The target was a DUF2441 domain-containing protein from Flammeovirgaceae.

Target sequence: MKFKRINISDNIYGLECDYFKGTIFTEKYLFPKYLNINPNVTFWTPSDSDISDIENKLSQRIRKLSKNNPFNGVSDCPKIHRNITNYYRQYVSFINNKGERIIQISFFWDENKTRYNLNEDYTEVLDGCSYYWKINYNIETEEFFGLSINGKA

Starting minibinder sequence: MSELLKNYRAYEIDDDTDEELEVDESISESELTKEFEKMIAFFGLEGEPEIELAVDGRHFRFIRV

Predicted complex (target, then binder):
């Protein structure tokens, strides 16, 4: 995947490509303790090749991963695989309890991205159906896990 | 005929049934085929034996011939 990594601050990078934008959080970013990521894990900074590899693999695997998810495409909400390029991304990279490198990607419907400060703040949306979802990738096992598509409130 | 359709057979996928319908040559002259070629290059999928992509909510599978 071709993209530009953009220097936003000392602790975050921007991502820009032809289809979407994103935020790459680094090991220097201070995550809030109240989020779904354990703040006591070790964070790391993904390379351009790490991000390119995960996006390539996700583009080919997401239909099967999401096919039986009960929140995928409910009511007028989008099916995530059909809209994979229509989301702003936030990338958070951490080490799990086994010492394995994990990248979490949070997806924010592109038309809704200005509702949040996505290029500065790690953001969790608790509802809003499949306009918001996230998934994890384990680099060591080469497996996606923990697909979470928001429900409607 | 686009380079994509010279090297791949294209099938449109119905998500509800998983049925695949081979698309005809009329799509090869559309902006849709050009967008698929651009997206294949973007994701680094050139030369893959099987490719799945969606454009404008339409989901396709390309199988190399």
């Amino acid at each position: 995947m071709k993209f530009k990594r953009i220097n936003i601050s000392d602790n975050i990078y921007g991502l820009e490509c032809d289809y979407f934008k994103g935020t790459i959080f680094t090991e220097k970013y201070l995550f809030p303790k109240y989020l779904n990521i354990n703040p006591n894990v070790t964070f790391w900074t993904p390379s351009d090749s790490d991000i390119s590899d995960i996006e390539n693999k996700l583009s080919q695997r997401i239909r099967k991963l999401s096919k039986n998810n009960p929140f995928n495409g409910v009511s007028d909400c989008p099916k995530i695989h059909r809209n994979i390029t229509n989301y702003y991304r936030q990338y958070v990279s951490f080490i799990n309890n086994k010492g394995e490198r994990i990248i979490q990607i949070s997806f924010f419907w592109d038309e809704n991205k200005t509702r949040y400060n996505l290029n500065e703040d790690y953001t969790e949306v608790l509802d809003g159906c499949s306009y918001y979802w996230k998934i994890n990738y384990n680099i060591e096992t080469e497996e996606f896990f923990g697909l979470s598509i928001n429900g409607k409130a | 005929m686009s380079e994509l359709l010279k090297n791949y057979r294209a099938y449109e996928i119905d998500d509800d049934t998983d049925e695949e319908l081979e698309v005809d040559e009329s799509i090869s002259e559309s902006e849709l085929t050009k967008e698929f070629e651009k997206m294949i290059a973007f994701f680094g999928l050139e030369g893959e034996p099987e490719i799945e992509l969606a454009v404008d909510g339409r989901h396709f599978r390309f199988i190399r011939v």

All structures and binding outcomes described here came from computer models of the complex, and none was measured.

The first design combined K38N, F42N and L53I. On the binder's helix, F42 lay against target M1, C17, Y19 and F20, and K38 grazed Y19, while L53, on a strand, brushed target Q60. The sequence containing these substitutions was predicted to bind more loosely. N42 kept C17 and Y19 and made a backbone hydrogen bond to target K2, but lost M1 and F20. A small amide probably covered this largely nonpolar patch poorly.

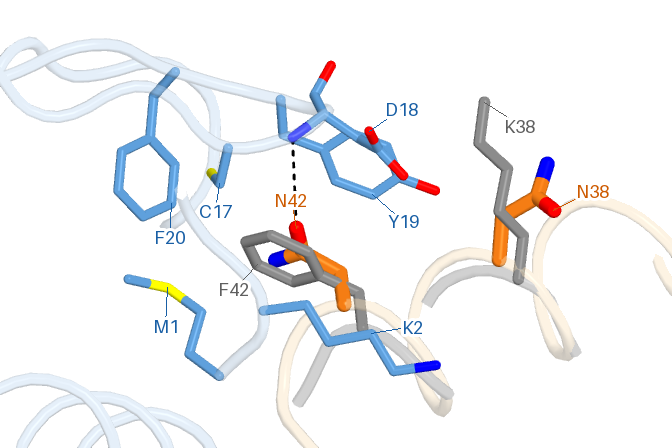
F42N and K38N near target M1, C17, Y19 and F20, with old side chains in gray, new ones in orange and target residues in blue. Each close-up shows one of several predicted models, with close polar atoms joined by dashes; the discussion ignores those that don't recur across predictions.

Next came F42Y and G44L, changing the same ring and a loop glycine whose backbone hydrogen-bonded to target N56. Predicted affinity fell far below that of the working design, still the starting sequence. No reliable complex emerged. The added hydroxyl may have been hard to accommodate, or leucine may have strained a turn suited to glycine.

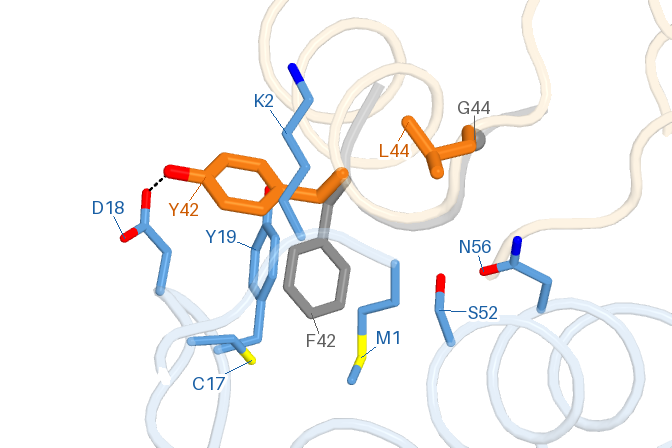
F42Y and G44L with target M1, C17, Y19 and N56.

F43L was tried with E50Y and R61N. Binder F43 rested on target E55, S59 and T85, its backbone bonded to N56; E50 skimmed Q60, and R61 sat near the like-charged target R63. With these substitutions, the modelled binder appeared to bind less tightly. L43 touched N56 and S59 but not E55 or T85, and the binder's D16 salt bridge and G44 and G57 backbone bonds disappeared. Any relief from removing R61's charge was apparently outweighed.

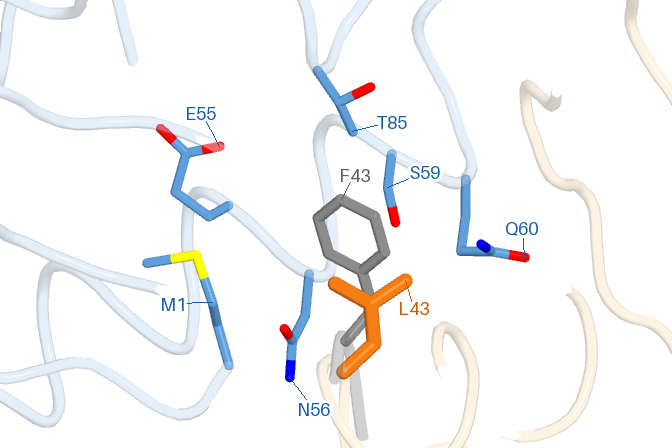
F43L among target E55, N56, S59 and T85.

Another design took K38R, F42D and E52P. Besides the helix residues facing target Y19, this altered strand residue E52, which had a backbone hydrogen bond to target Q60 and a salt bridge to R63. This sequence was predicted to bind much more loosely, and its placement was uncertain. Aspartate on a nonpolar patch and proline, lacking a backbone NH, in a strand were both plausible causes.

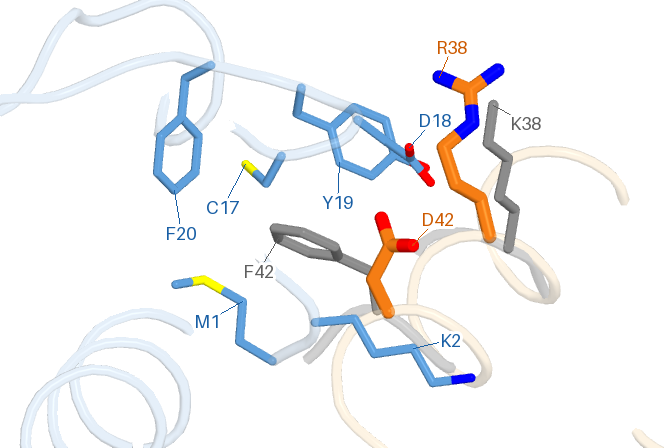
F42D and K38R laid onto the earlier design's pose, beside target M1, C17, Y19 and F20.

E35A and F43M removed a glutamate at the fringe of target Y19 and the ring lying on E55, S59 and T85. Computed affinity dropped sharply relative to the working design, with no convincing docking. Since E35 had contributed little contact, I suspect flexible methionine was a poor stand-in for the flat ring.

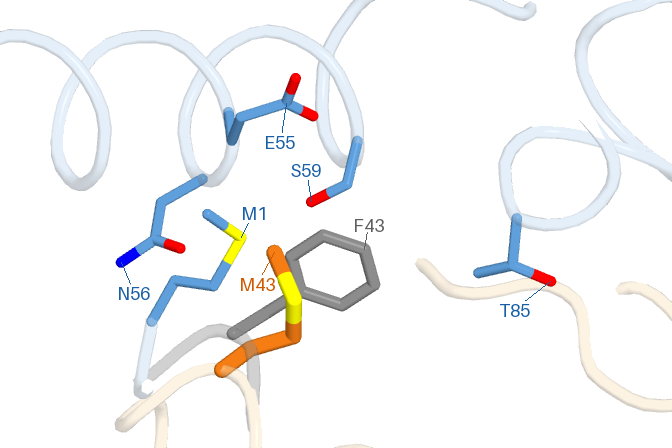
F43M with target E55, N56, S59 and T85.

F42K, L45I and L53M came together. F42 covered the target's M1 and Y19 patch, loop residue L45 leaned on Q60, and L53 only just reached it. The binder appeared to bind far less tightly in the model, which could not place it with confidence. Burying lysine's charge would be costly, though the branching of I45 might also have disturbed the loop.

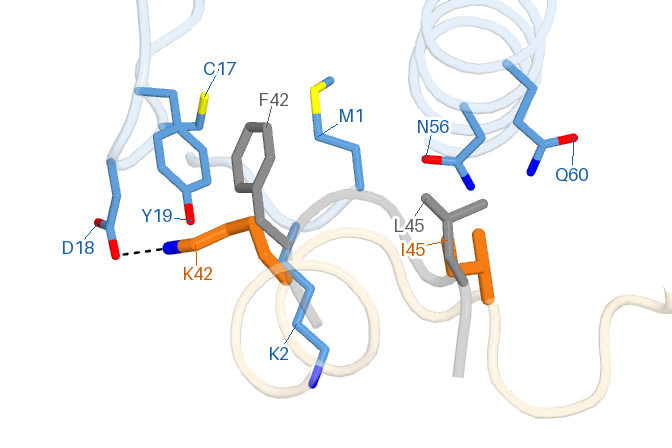
F42K and L45I with target M1, C17, Y19 and Q60.

The following design carried E35F, M39V and F43E, all on the helix. E35 grazed target Y19, M39 packed against it, and F43 lay on E55, S59 and T85. The sequence was predicted to bind far more loosely and gave no dependable pose. Glutamate would have brought a negative charge near target E55, while valine would have shortened the reach toward Y19.

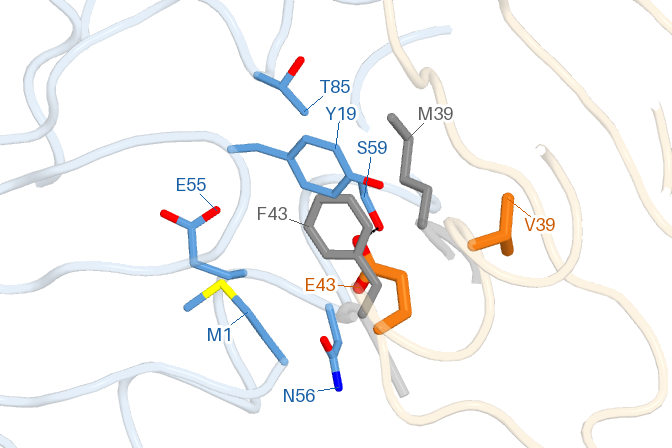
F43E and M39V with target Y19, E55, S59 and T85.

F42M was joined by L53I and H59N. Along with the F42 ring and L53's faint contact with Q60, this changed strand residue H59, which packed on target R63 and H81. Predicted affinity diminished against the working design. M42 touched Y19 and T85 but left M1, C17 and F20, N59 hardly reached its partners, and binder M39 lost Y19. Thinner packing at both sites was the likely cost.

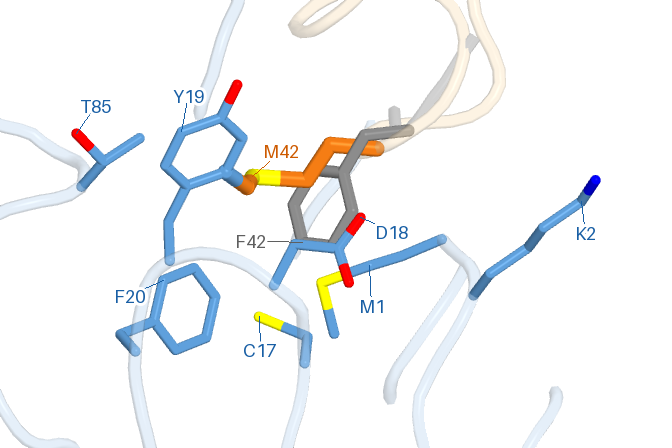
F42M near target M1, C17, Y19, F20 and T85.

I13V and M39W changed a strand residue that skimmed target R63 and R82 and the helix methionine on Y19. With this pair, the modelled binder appeared to bind more tightly, and it became the working design. W39 spanned Y19 and T85, while V13 stayed peripheral. Binder F43 traded T85 for packing on N56, F42 gained a backbone bond to M1, and E52 settled against Q60, although the G44 and G57 backbone bonds were lost. The broad indole probably filled the space better, but it was never tested alone.

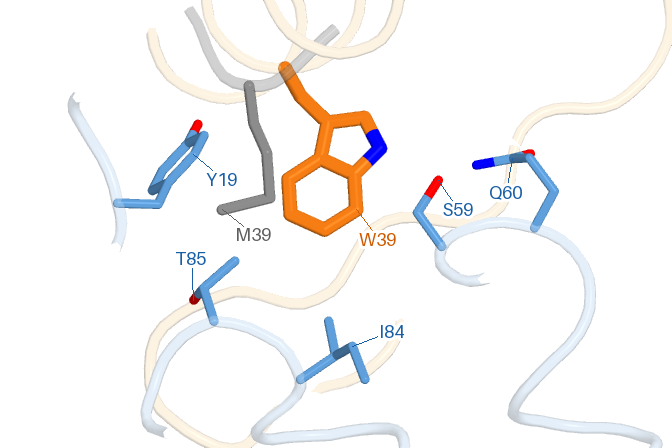
M39W with target Y19, I84 and T85.

On that background came S2K, E37D and K38R. Binder S2 and E37 had no lasting target contact, and K38 now packed on Y19. The new sequence was predicted to bind more tightly and took over as the working design. R38 kept Y19 and added a salt bridge to target D18, though binder E52 lost its bridge to R63. Arginine's flat, charged tip plausibly suited an acid beside an aromatic ring, which suggests that its companions caused the earlier loss with K38R.

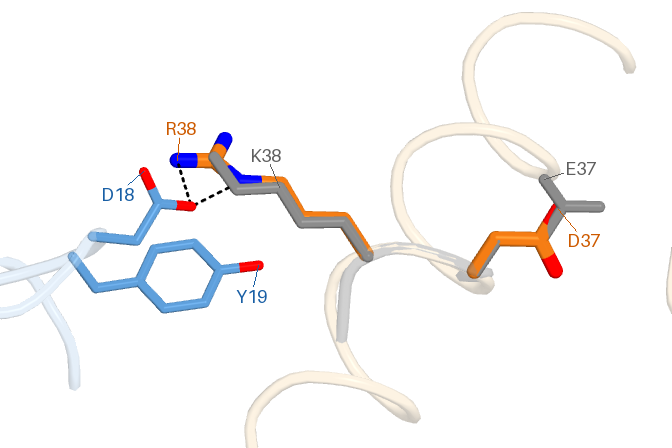
K38R and E37D with target D18 and Y19.

F43L returned, this time with L45R. F43 was lying along target E55, N56 and S59, and L45 against Q60. Computed affinity fell well below the working design's. L43 kept N56 and gained a backbone bond to M1 but gave up E55 and S59; R45 packed on N56 and Q60. As before, leucine seemed to cover less of the target helix, though arginine may have shared the blame.

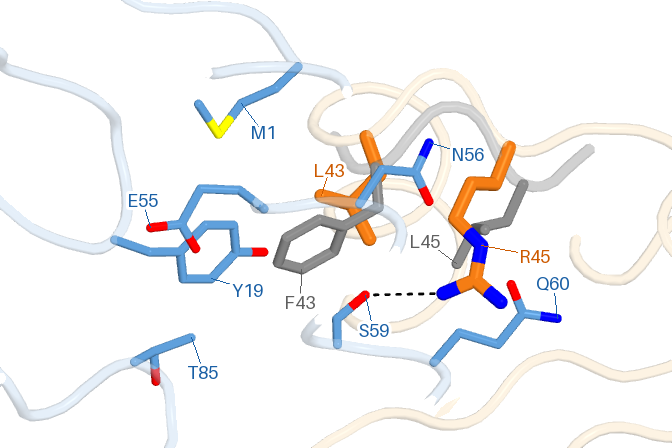
F43L and L45R along target E55, N56, S59 and Q60.

D15Q, F42Y and E52G touched separate sites. Binder loop residue D15 formed salt bridges with target K79 and R82 and a hydrogen bond with H81, F42 sat on the Y19 patch, and E52 held Q60. The binder appeared to bind much less tightly, and its modelled position was unreliable. Neutralizing D15 would have removed its salt bridges, glycine could have loosened the strand, and tyrosine was again suspect.

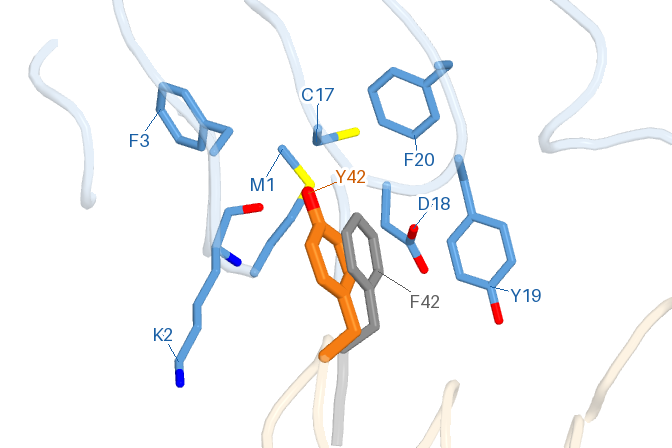
F42Y laid onto the earlier design's pose, among target M1, C17, D18, Y19 and F20.

R38Y and F43A replaced the arginine engaging target D18 and Y19 and the ring on E55, N56 and S59. This sequence was predicted to bind far more loosely, without a trustworthy complex. Tyrosine could not supply the salt bridge, and alanine presumably left a gap against the target helix.

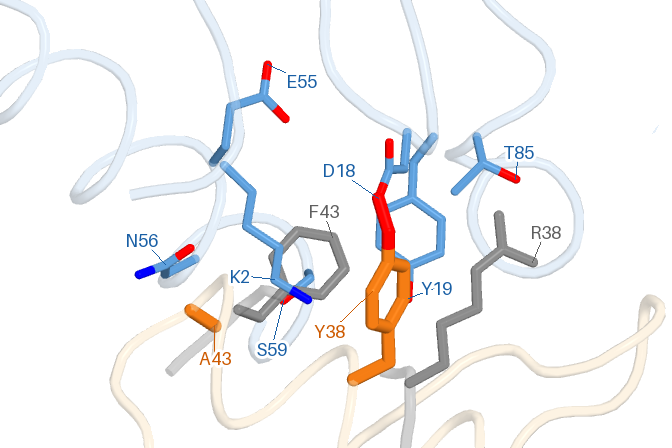
F43A and R38Y with target D18, Y19, E55, N56 and S59.

In the next design, F42L accompanied A54L. F42 contacted target M1 and the stretch from C17 to F20, and strand residue A54 packed on R82. Predicted affinity was greatly diminished. L42 retained M1, C17 and Y19 but not D18 or F20; L54 still met R82, while binder D15 lost K79. Hydrophobicity alone may not have sufficed at position 42, or the larger L54 may have shifted its neighbors. The modest contact changes did not fully explain so large a drop.

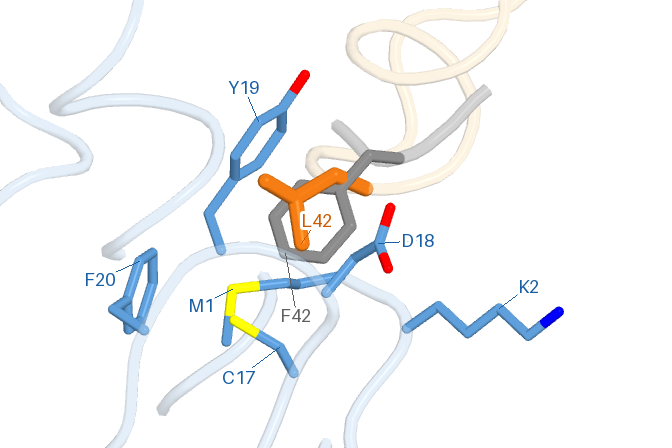
F42L against target M1, C17, D18, Y19 and F20.

R38S, F43Y and E52L altered the residues facing target D18 and Y19, the E55 to S59 stretch, and Q60, respectively. With them, the modelled binder appeared to bind less tightly. Y43 preserved the phenylalanine's contacts and L52 kept those with Q60, whereas S38 hydrogen-bonded to Y19 but lost the salt bridge and packing. That made serine the most visible suspect, without clearing the others.

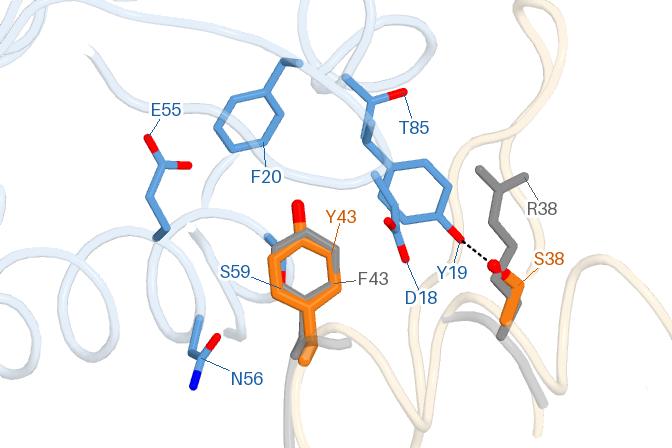
F43Y and R38S with target D18, Y19, E55, N56 and S59.

E52L was then combined with D18E and R58F. The binder's own D18, on a strand, formed salt bridges with target R63 and K67; E52 held Q60, and R58 brushed R82. The sequence was predicted to bind much more loosely. E18 kept only K67, L52 packed on Q60 and R63, and F58 made no stable contact. Binder D16 replaced D15 in pairing with target K79. The longer acid may have fitted poorly between the basic residues, leaving R63 next to leucine without its salt bridge.

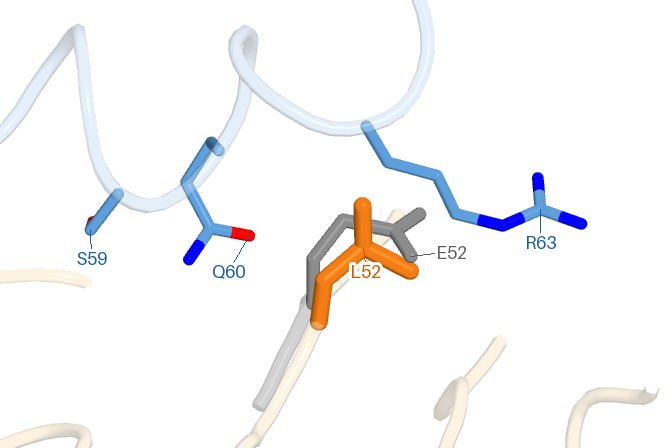
E52L beside target S59, Q60 and R63.

R38N, L45M and E52D changed the arginine on target D18 and Y19 and both residues packing on Q60. Computed affinity dropped far below that of the working design, and no pose was well supported. Losing arginine's charge and reach while rearranging the packing around Q60 could have accounted for it.

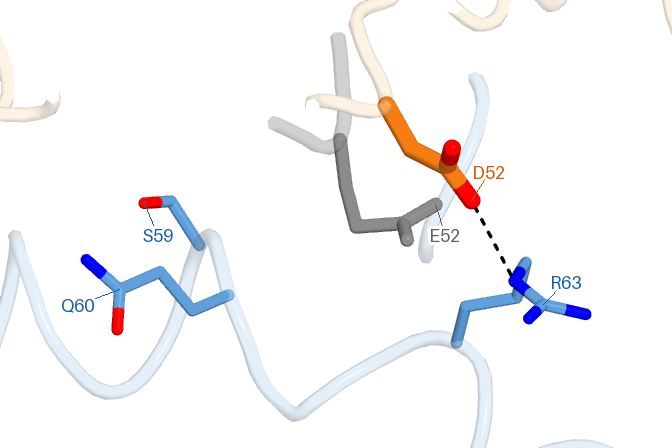
E52D beside target S59, Q60 and R63.

K34R, E50T and L53M lay at the margins: helix residue K34 and strand residue L53 had no persistent target contact, and E50 only skimmed Q60. With these substitutions, the modelled binder appeared to bind more tightly, and they were kept. T50 still only skimmed Q60 and the others remained out of contact, so the contacts did not explain the gain. Threonine's preference for strands might have steadied the fold.

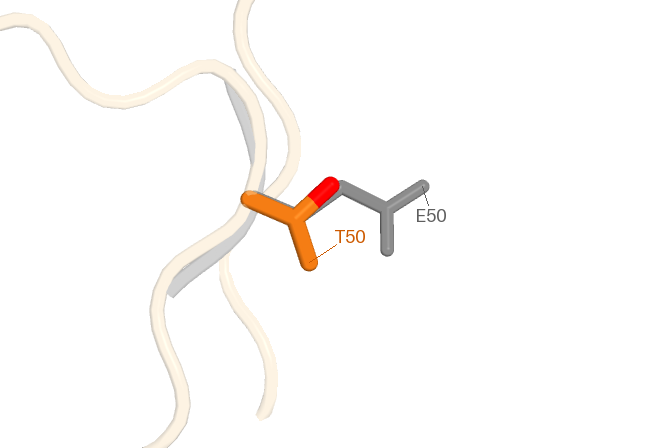
E50T, with no target residue close enough to be drawn.

That design was the best overall, carrying S2K, I13V, K34R, E37D, K38R, M39W, E50T and L53M. It was predicted to bind far more tightly than the start, with a confidently modelled interface in which R38 now hydrogen-bonded to the backbone of target D18.

Final sequence: MKELLKNYRAYEVDDDTDEELEVDESISESELTREFDRWIAFFGLEGEPTIEMAVDGRHFRFIRV

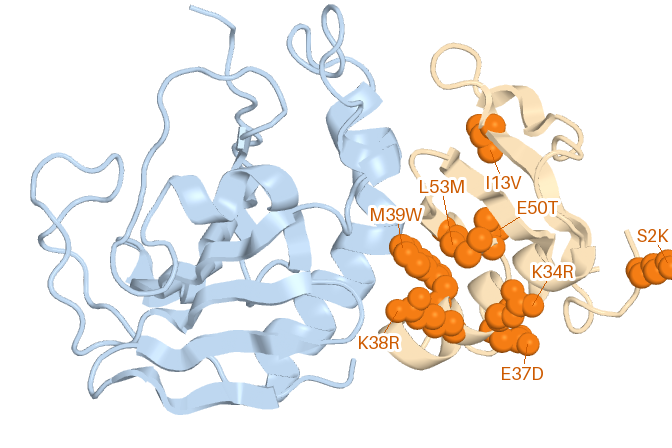
The final complex, with the target in pale blue, the binder in pale orange and side chains that differ from the start as orange spheres.

The predictions favored a binder helix presenting broad side chains: phenylalanine at 42 against target M1, C17 and Y19, phenylalanine at 43 against E55 and S59, tryptophan at 39 across Y19 and T85, and arginine at 38 beside D18 and Y19. On the target's basic side, they favored aspartates at binder 15 and 18, facing K79, H81 and R82 and facing R63 and K67 respectively, with H59 on R63 and H81 and a small A54 on R82. Binder L45 and E52 held target Q60.

Every design that replaced F42, F43 or E52 had lower predicted affinity, as did those that exchanged R38 for a neutral residue or altered binder D15 or D18. Because substitutions always came in groups, no single effect was isolated. Still, the models argued against shrinking or charging either phenylalanine, and against removing or lengthening the aspartates that face the target's basic residues.